# Recognition of a COG2929 protein by a helical minibinder

A protein surface that mixes aromatic rings with acidic side chains and exposed backbone poses a double problem: a partner must cover the nonpolar groups without stranding the polar ones away from water. The target here, a COG2929 protein from an Anaerolineales bacterium (possibly a single domain of it), presented such a surface. All structures and binding outcomes below were predicted by a computational model, and none was measured in an experiment.

Target sequence: MNEIYHYQGINFEWDAEKDYHNQKKHGVQFRSACDLFFDPFLMTDEDWFVEGERRHHVIGITKNWQIMFVAFVWRGETIRLISARIATNIERKRYERG

Starting binder sequence: MMTRKEELIEMLRSFKINKLKLEHHYDRAMEEAGPEGKDEVYERFMRKLEELYRERREVREELLAM

The 66-residue binder laid its first helix across the site. Binder R13 and K16 met the target around D35, F38, P40 and L42, while binder I17 and L20 faced the nonpolar patch around target F37. Farther along, binder K21, H24 and H25 reached the region of target W74, G76 and E77. Each design was made by mutating the best binder so far, called the parent.

(1) K21→M/E43→A changed a lysine that lay against target I10 and W74, and a second-helix glutamate with no lasting target contact. Per the model, the pair probably boosted affinity, and this design became the parent. M21 rested on target W74 and E77, A43 stayed out of the interface, and binder L20 lost its packing against target F37. An uncharged, flexible side chain may have been cheaper to bury beside the tryptophan, although alanine could also have helped by stabilizing its helix.

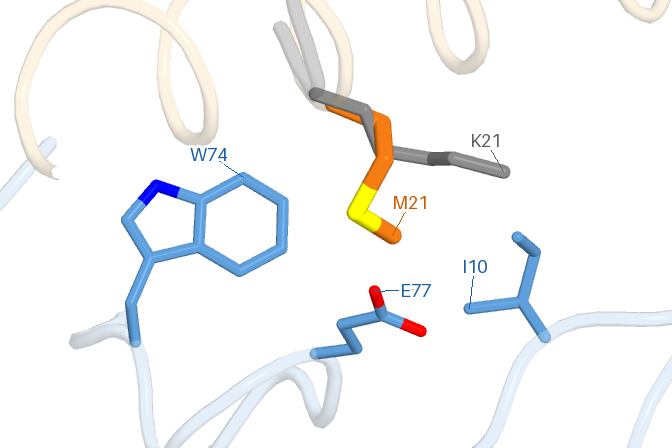
K21→M near target I10, W74 and E77, with the old side chain in gray, the new one in orange and target residues in blue. Throughout, dashed lines are the polar contacts of just the one model drawn; the description keeps to bonds found in a majority of the models.

(2) S14→A/K16→R altered a serine that grazed target F38, and a lysine that lay across target P40 and L42 while hydrogen-bonding to the L42 backbone. Relative to the parent, the mutations greatly weakened the predicted association and were discarded. A14 still only grazed F38. R16 kept the packing, but its hydrogen bond moved to the P40 backbone, suggesting that lysine's reach to L42 mattered, though the two mutations were not separated.

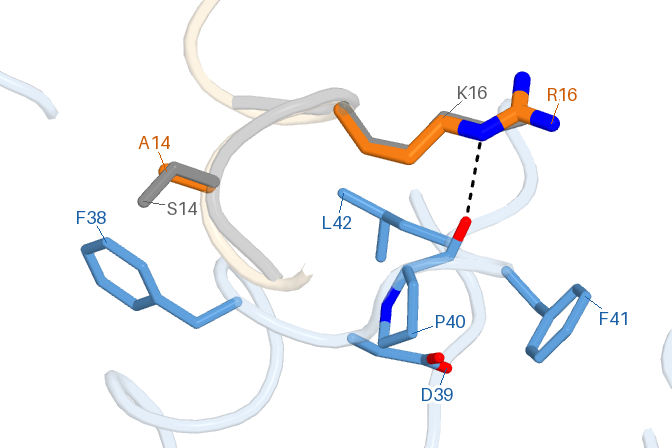
K16→R and S14→A beside the target stretch from F38 to L42.

(3) R13→Y/K16→V/H25→Y replaced that lysine and two other polar residues. R13 had formed a salt bridge with target D35 and engaged F38 through packing and a backbone hydrogen bond, while H25 had hydrogen-bonded to target E77. The combination was expected to weaken the complex severely, and the parent was retained. No reliable binding geometry emerged, so the loss of polar anchors along the helix could only be inferred as the cause.

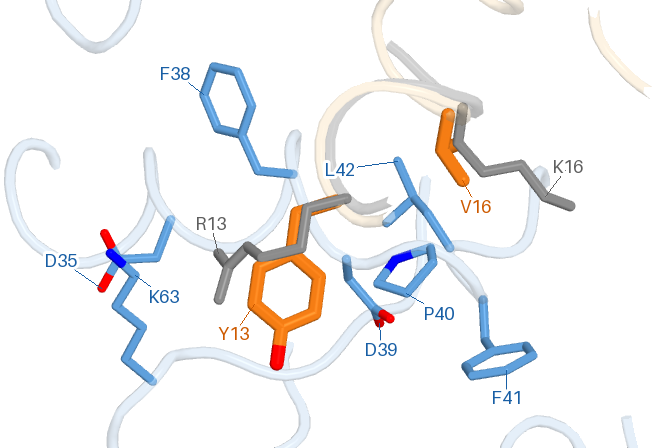
R13→Y and K16→V with target residues including D35, F38, P40 and L42.

(4) E10→D/H25→R/P35→G changed the histidine paired with target E77, together with two binder residues lacking stable target contacts. The model classified the mutant as roughly affinity-neutral, and it was not adopted. R25 lay against E77 and formed a salt bridge with it. An exposed ion pair often gains little over a hydrogen bond because both charges must shed water, which may explain the even trade.

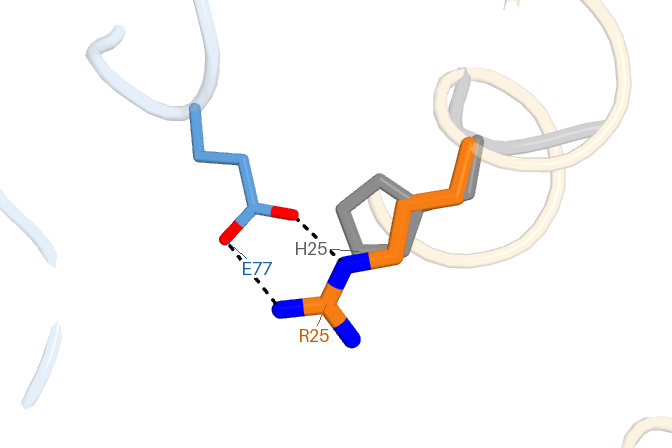
H25→R beside target E77.

(5) K16→Y/L20→W/H25→V exchanged the hydrogen-bonding partners of target L42 and E77, and enlarged a leucine that only brushed target F37, L42, T44, V58 and W74. For this binder, the set was predicted to hinder binding greatly and was dropped. The model could not place the binder with confidence. Tryptophan may have been too bulky, but the removal of two polar groups was an equally plausible cause.

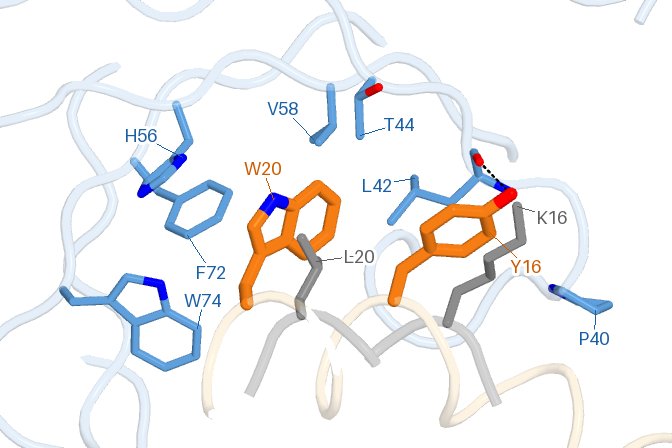
L20→W and K16→Y with target residues including P40, L42, T44, V58 and W74.

(6) L12→V/K16→V/I17→L involved a leucine at the fringe of target P40, the lysine on P40 and L42, and an isoleucine seated among target I10, F37 and F38. With these mutations introduced, computed affinity fell sharply, and the parent stood. The arrangement of the complex was uncertain. Valine could not supply lysine's side-chain hydrogen bond, and two new β-branched residues may also have strained the helix; the effect of L17 remained unknown.

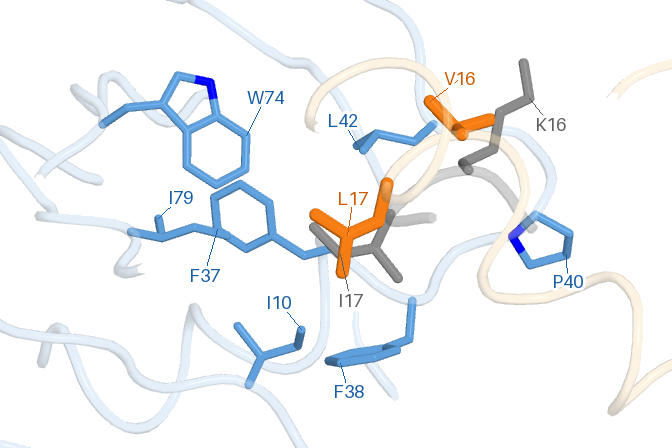
I17→L and K16→V with target residues including I10, F37, F38, P40 and L42.

(7) R13→K/K16→L/M21→Q altered the residues facing target D35 and F38, P40 and L42, and W74 and E77, respectively. According to the model, they probably lowered affinity by a wide margin, and none was kept. There was no dependable structure to interpret. Preserving a positive charge at binder position 13 and a nonpolar surface at 16 was evidently insufficient in this combination.

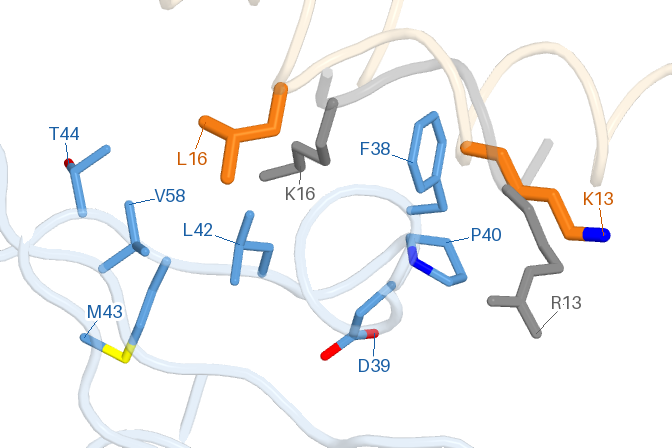
R13→K and K16→L with target residues including F38, D39, P40 and L42.

(8) R13→G/M21→T removed the side chain bridging to target D35 and shortened the one covering target W74 and E77. Compared with the parent, the modelled association weakened, and the design was set aside. G13 made only glancing contact with target F37 through P40, and T21 scarcely reached W74 and E77. Both replacements were probably too short to fill the space, and glycine may have loosened the helix.

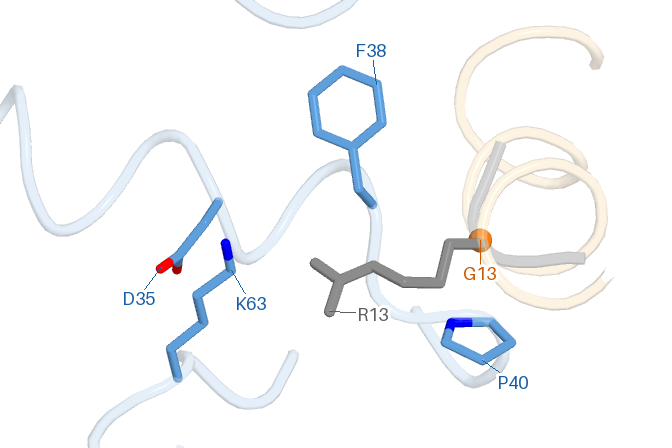
R13→G with target D35, F38, P40 and K63.

(9) R13→F/K16→Y/H25→N put aromatic rings in place of the partners of target D35 and L42, and a small amide in place of the partner of E77. The complex was expected to be much weaker, so the parent remained. The model settled on no convincing orientation. As in design 3, added aromatic surface apparently could not make up for the original polar interactions.

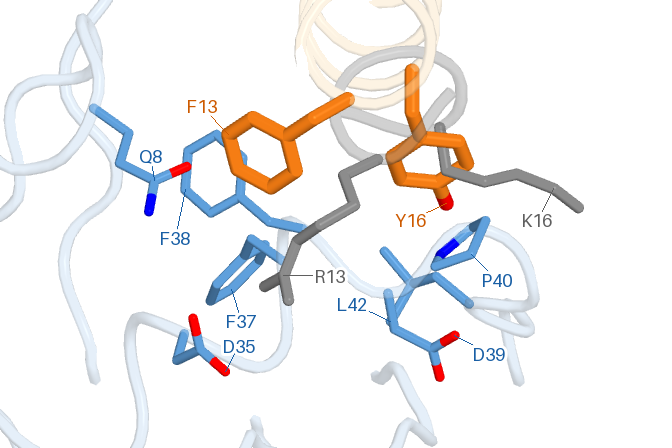
R13→F and K16→Y, superimposed on the parent's pose, with target residues including D35, F38, P40 and L42.

(10) M1→H/S14→H/H25→R changed the first residue, which had no lasting target contact, the serine grazing target F38, and the histidine on target E77. The prediction classed this mutant as affinity-enhancing, and it became the parent, carrying M21 and A43 with it. H14 packed against F38 and hydrogen-bonded to the backbone of target Q8, R25 formed a salt bridge with E77, and binder R13 gained contact with target P40. Because R25 had brought no evident gain in design 4, H14 was the likeliest contributor, though it was never tested alone.

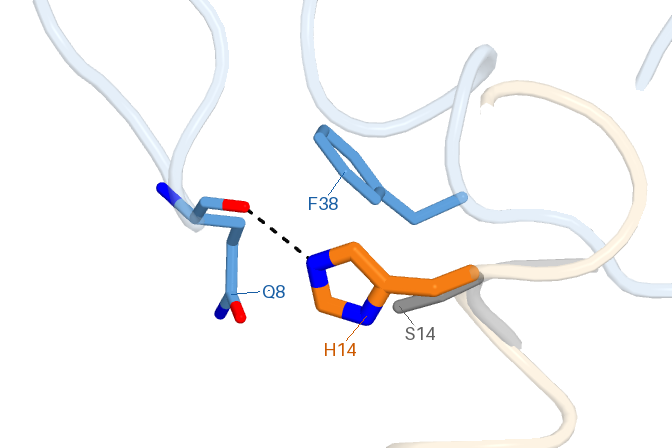
S14→H beside target Q8 and F38.

(11) H14→F/H24→Y/R25→D replaced the histidine bonded to target Q8, another that lay on target W74 and bonded to the G76 backbone, and the arginine paired with E77. In this binder, the mutations were predicted to hinder binding severely and were rejected. F14 touched Q8 and F38 without the hydrogen bond, Y24 preserved its predecessor's interactions and added packing on G76, and D25 made no stable contact. Repulsion between D25 and target E77, along with the missing bond to Q8, offered a likely explanation.

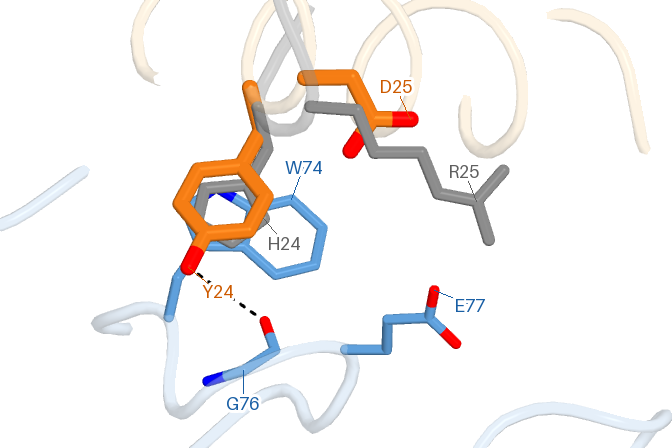
H24→Y and R25→D near target W74, G76 and E77.

(12) R13→S/K16→F exchanged the arginine spanning target D35, F38 and P40, and the lysine bonded to the target L42 backbone. With the pair in place, predicted affinity fell, and the parent was kept. S13 retained only packing on F38, F16 spread over target P40, F41 and L42, and binder H14 gained packing on target Q8. The new packing seemed not to repay the lost salt bridge and hydrogen bonds, although the decline was smaller than in the earlier designs that replaced K16.

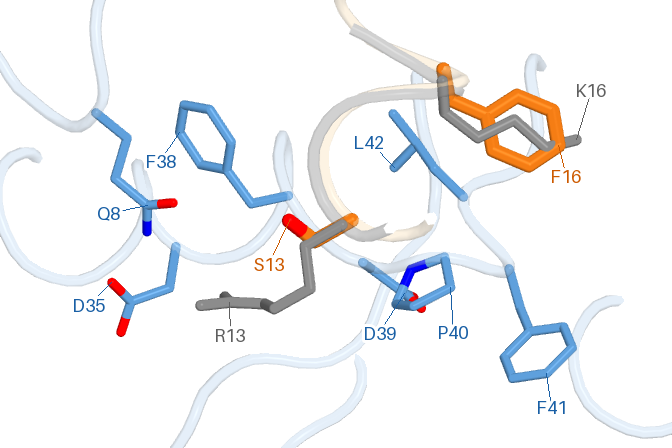
R13→S and K16→F with target Q8, D35 and the stretch from F38 to L42.

(13) I17→V/R25→Q/E50→D trimmed the isoleucine on target I10, F37 and F38, neutralized the partner of target E77, and shortened a second-helix residue outside the interface. Relative to the parent, the computed association was essentially unaltered, and the mutations were not carried forward. V17 reached the same nonpolar residues, and Q25 hydrogen-bonded to E77. The patch apparently tolerated a smaller branched side chain, and a neutral donor again seemed about as useful to E77 as a cation.

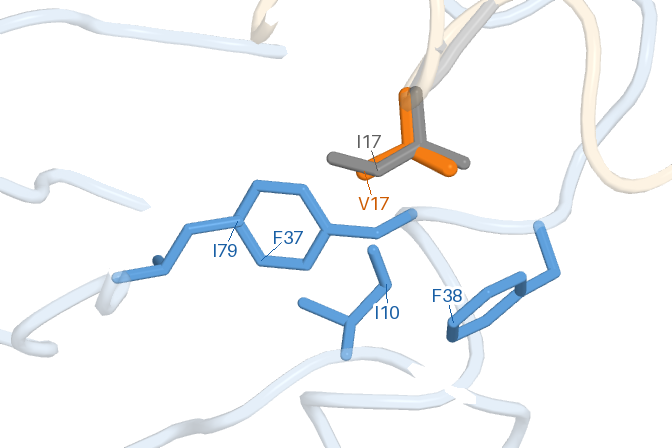
I17→V among target I10, F37, F38 and I79.

(14) R13→H/M21→S/H24→K changed the arginine paired with target D35 and both residues resting on target W74. These mutations were expected to weaken the complex greatly and were abandoned. No trustworthy placement of the binder was obtained. Uncovering the tryptophan while giving up the salt bridge may have loosened both ends of the interface at once.

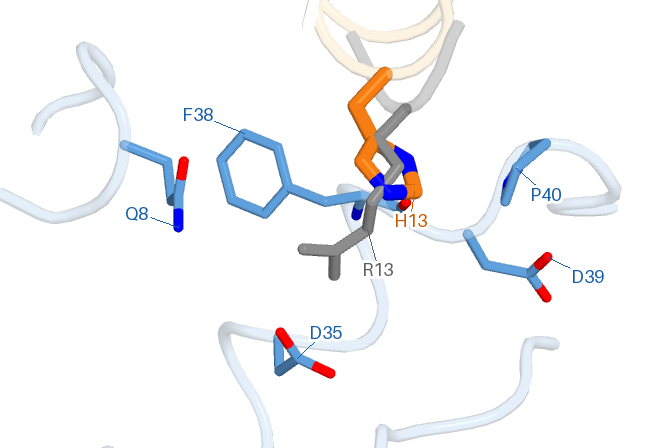
R13→H, superimposed on the parent's pose, with target Q8, D35, F38, D39 and P40.

(15) E40→R/R60→K/L64→A altered three residues of the binder's second helix, none in sustained contact with the target. The mutant was computed to be about affinity-neutral, and the parent stayed in place. The new side chains likewise remained clear of the target, consistent with a supporting role for this helix.

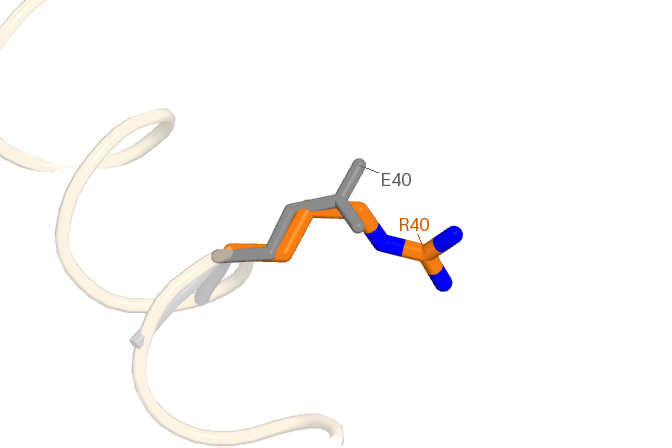
E40→R on the binder, with no target residue near enough to be drawn.

(16) R13→H/R28→Y replaced the arginine on target D35, F38 and P40, and another that just skimmed target G76. For this binder, the pair was predicted to hinder binding and was not retained. H13 kept the packing on F38 and P40 and the hydrogen bond to the F38 backbone, but made no salt bridge with D35. Y28 found no stable contact, while binder H14 gained packing on target Q8. With so much else preserved, the missing ion pair was the most plausible cause, although position 28 may have contributed.

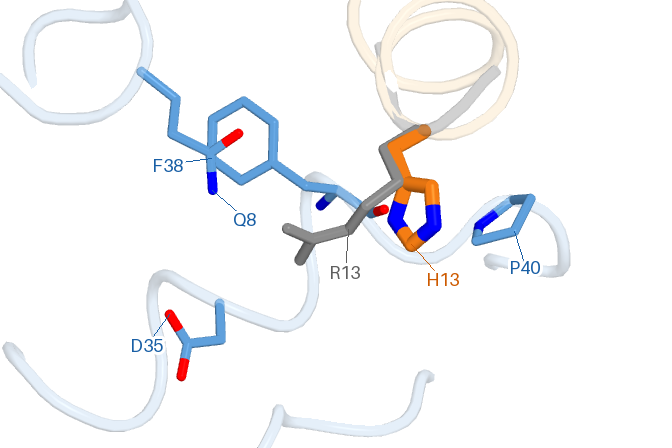
R13→H with target Q8, D35, F38 and P40.

The best binder overall was design 10, which differed from the start by M1→H/S14→H/K21→M/H25→R/E43→A. It was predicted to bind better than the starting sequence, and its interface was modelled with confidence.

Final binder sequence: HMTRKEELIEMLRHFKINKLMLEHRYDRAMEEAGPEGKDEVYARFMRKLEELYRERREVREELLAM

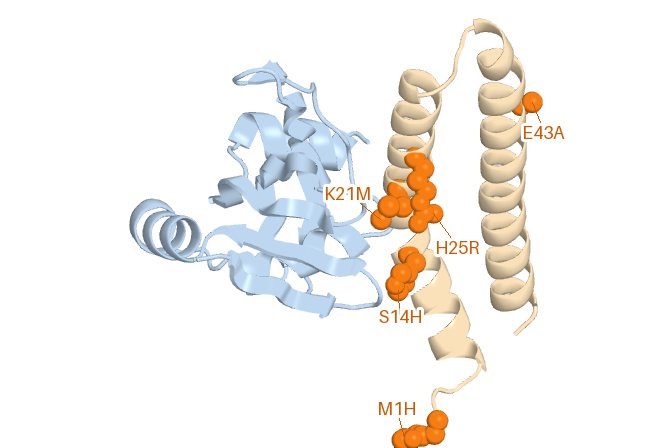
The whole final complex, with the target in pale blue, the binder in pale orange and side chains that differ from the start as orange spheres.

The predictions favored a single contact helix with a nonpolar center flanked by specific polar interactions. At one end, they favored arginine at binder position 13, which reached target D35 while covering F38 and P40, and lysine at 16, which lay on target P40 and bonded to the L42 backbone. Every design that replaced either had lower predicted affinity, although each also carried other mutations. Histidine at 14 appeared useful because it combined packing on target F38 with a hydrogen bond to the Q8 backbone.

In the center, the model favored isoleucine or valine at binder position 17 against target I10, F37 and F38, and methionine at 21 beside target W74. At the other end, histidine at 24 supplied a ring for W74 and a hydrogen bond to the target G76 backbone. Position 25 suited a hydrogen-bond donor for target E77, with arginine, histidine and glutamine appearing comparable.

The predictions argued against trading the polar anchors for hydrophobic bulk, placing small or neutral polar residues at 21, and setting an acid opposite target E77. Across these designs, extra packing did not appear to compensate for the lost salt bridge to D35 or for lost hydrogen bonds to the target's backbone.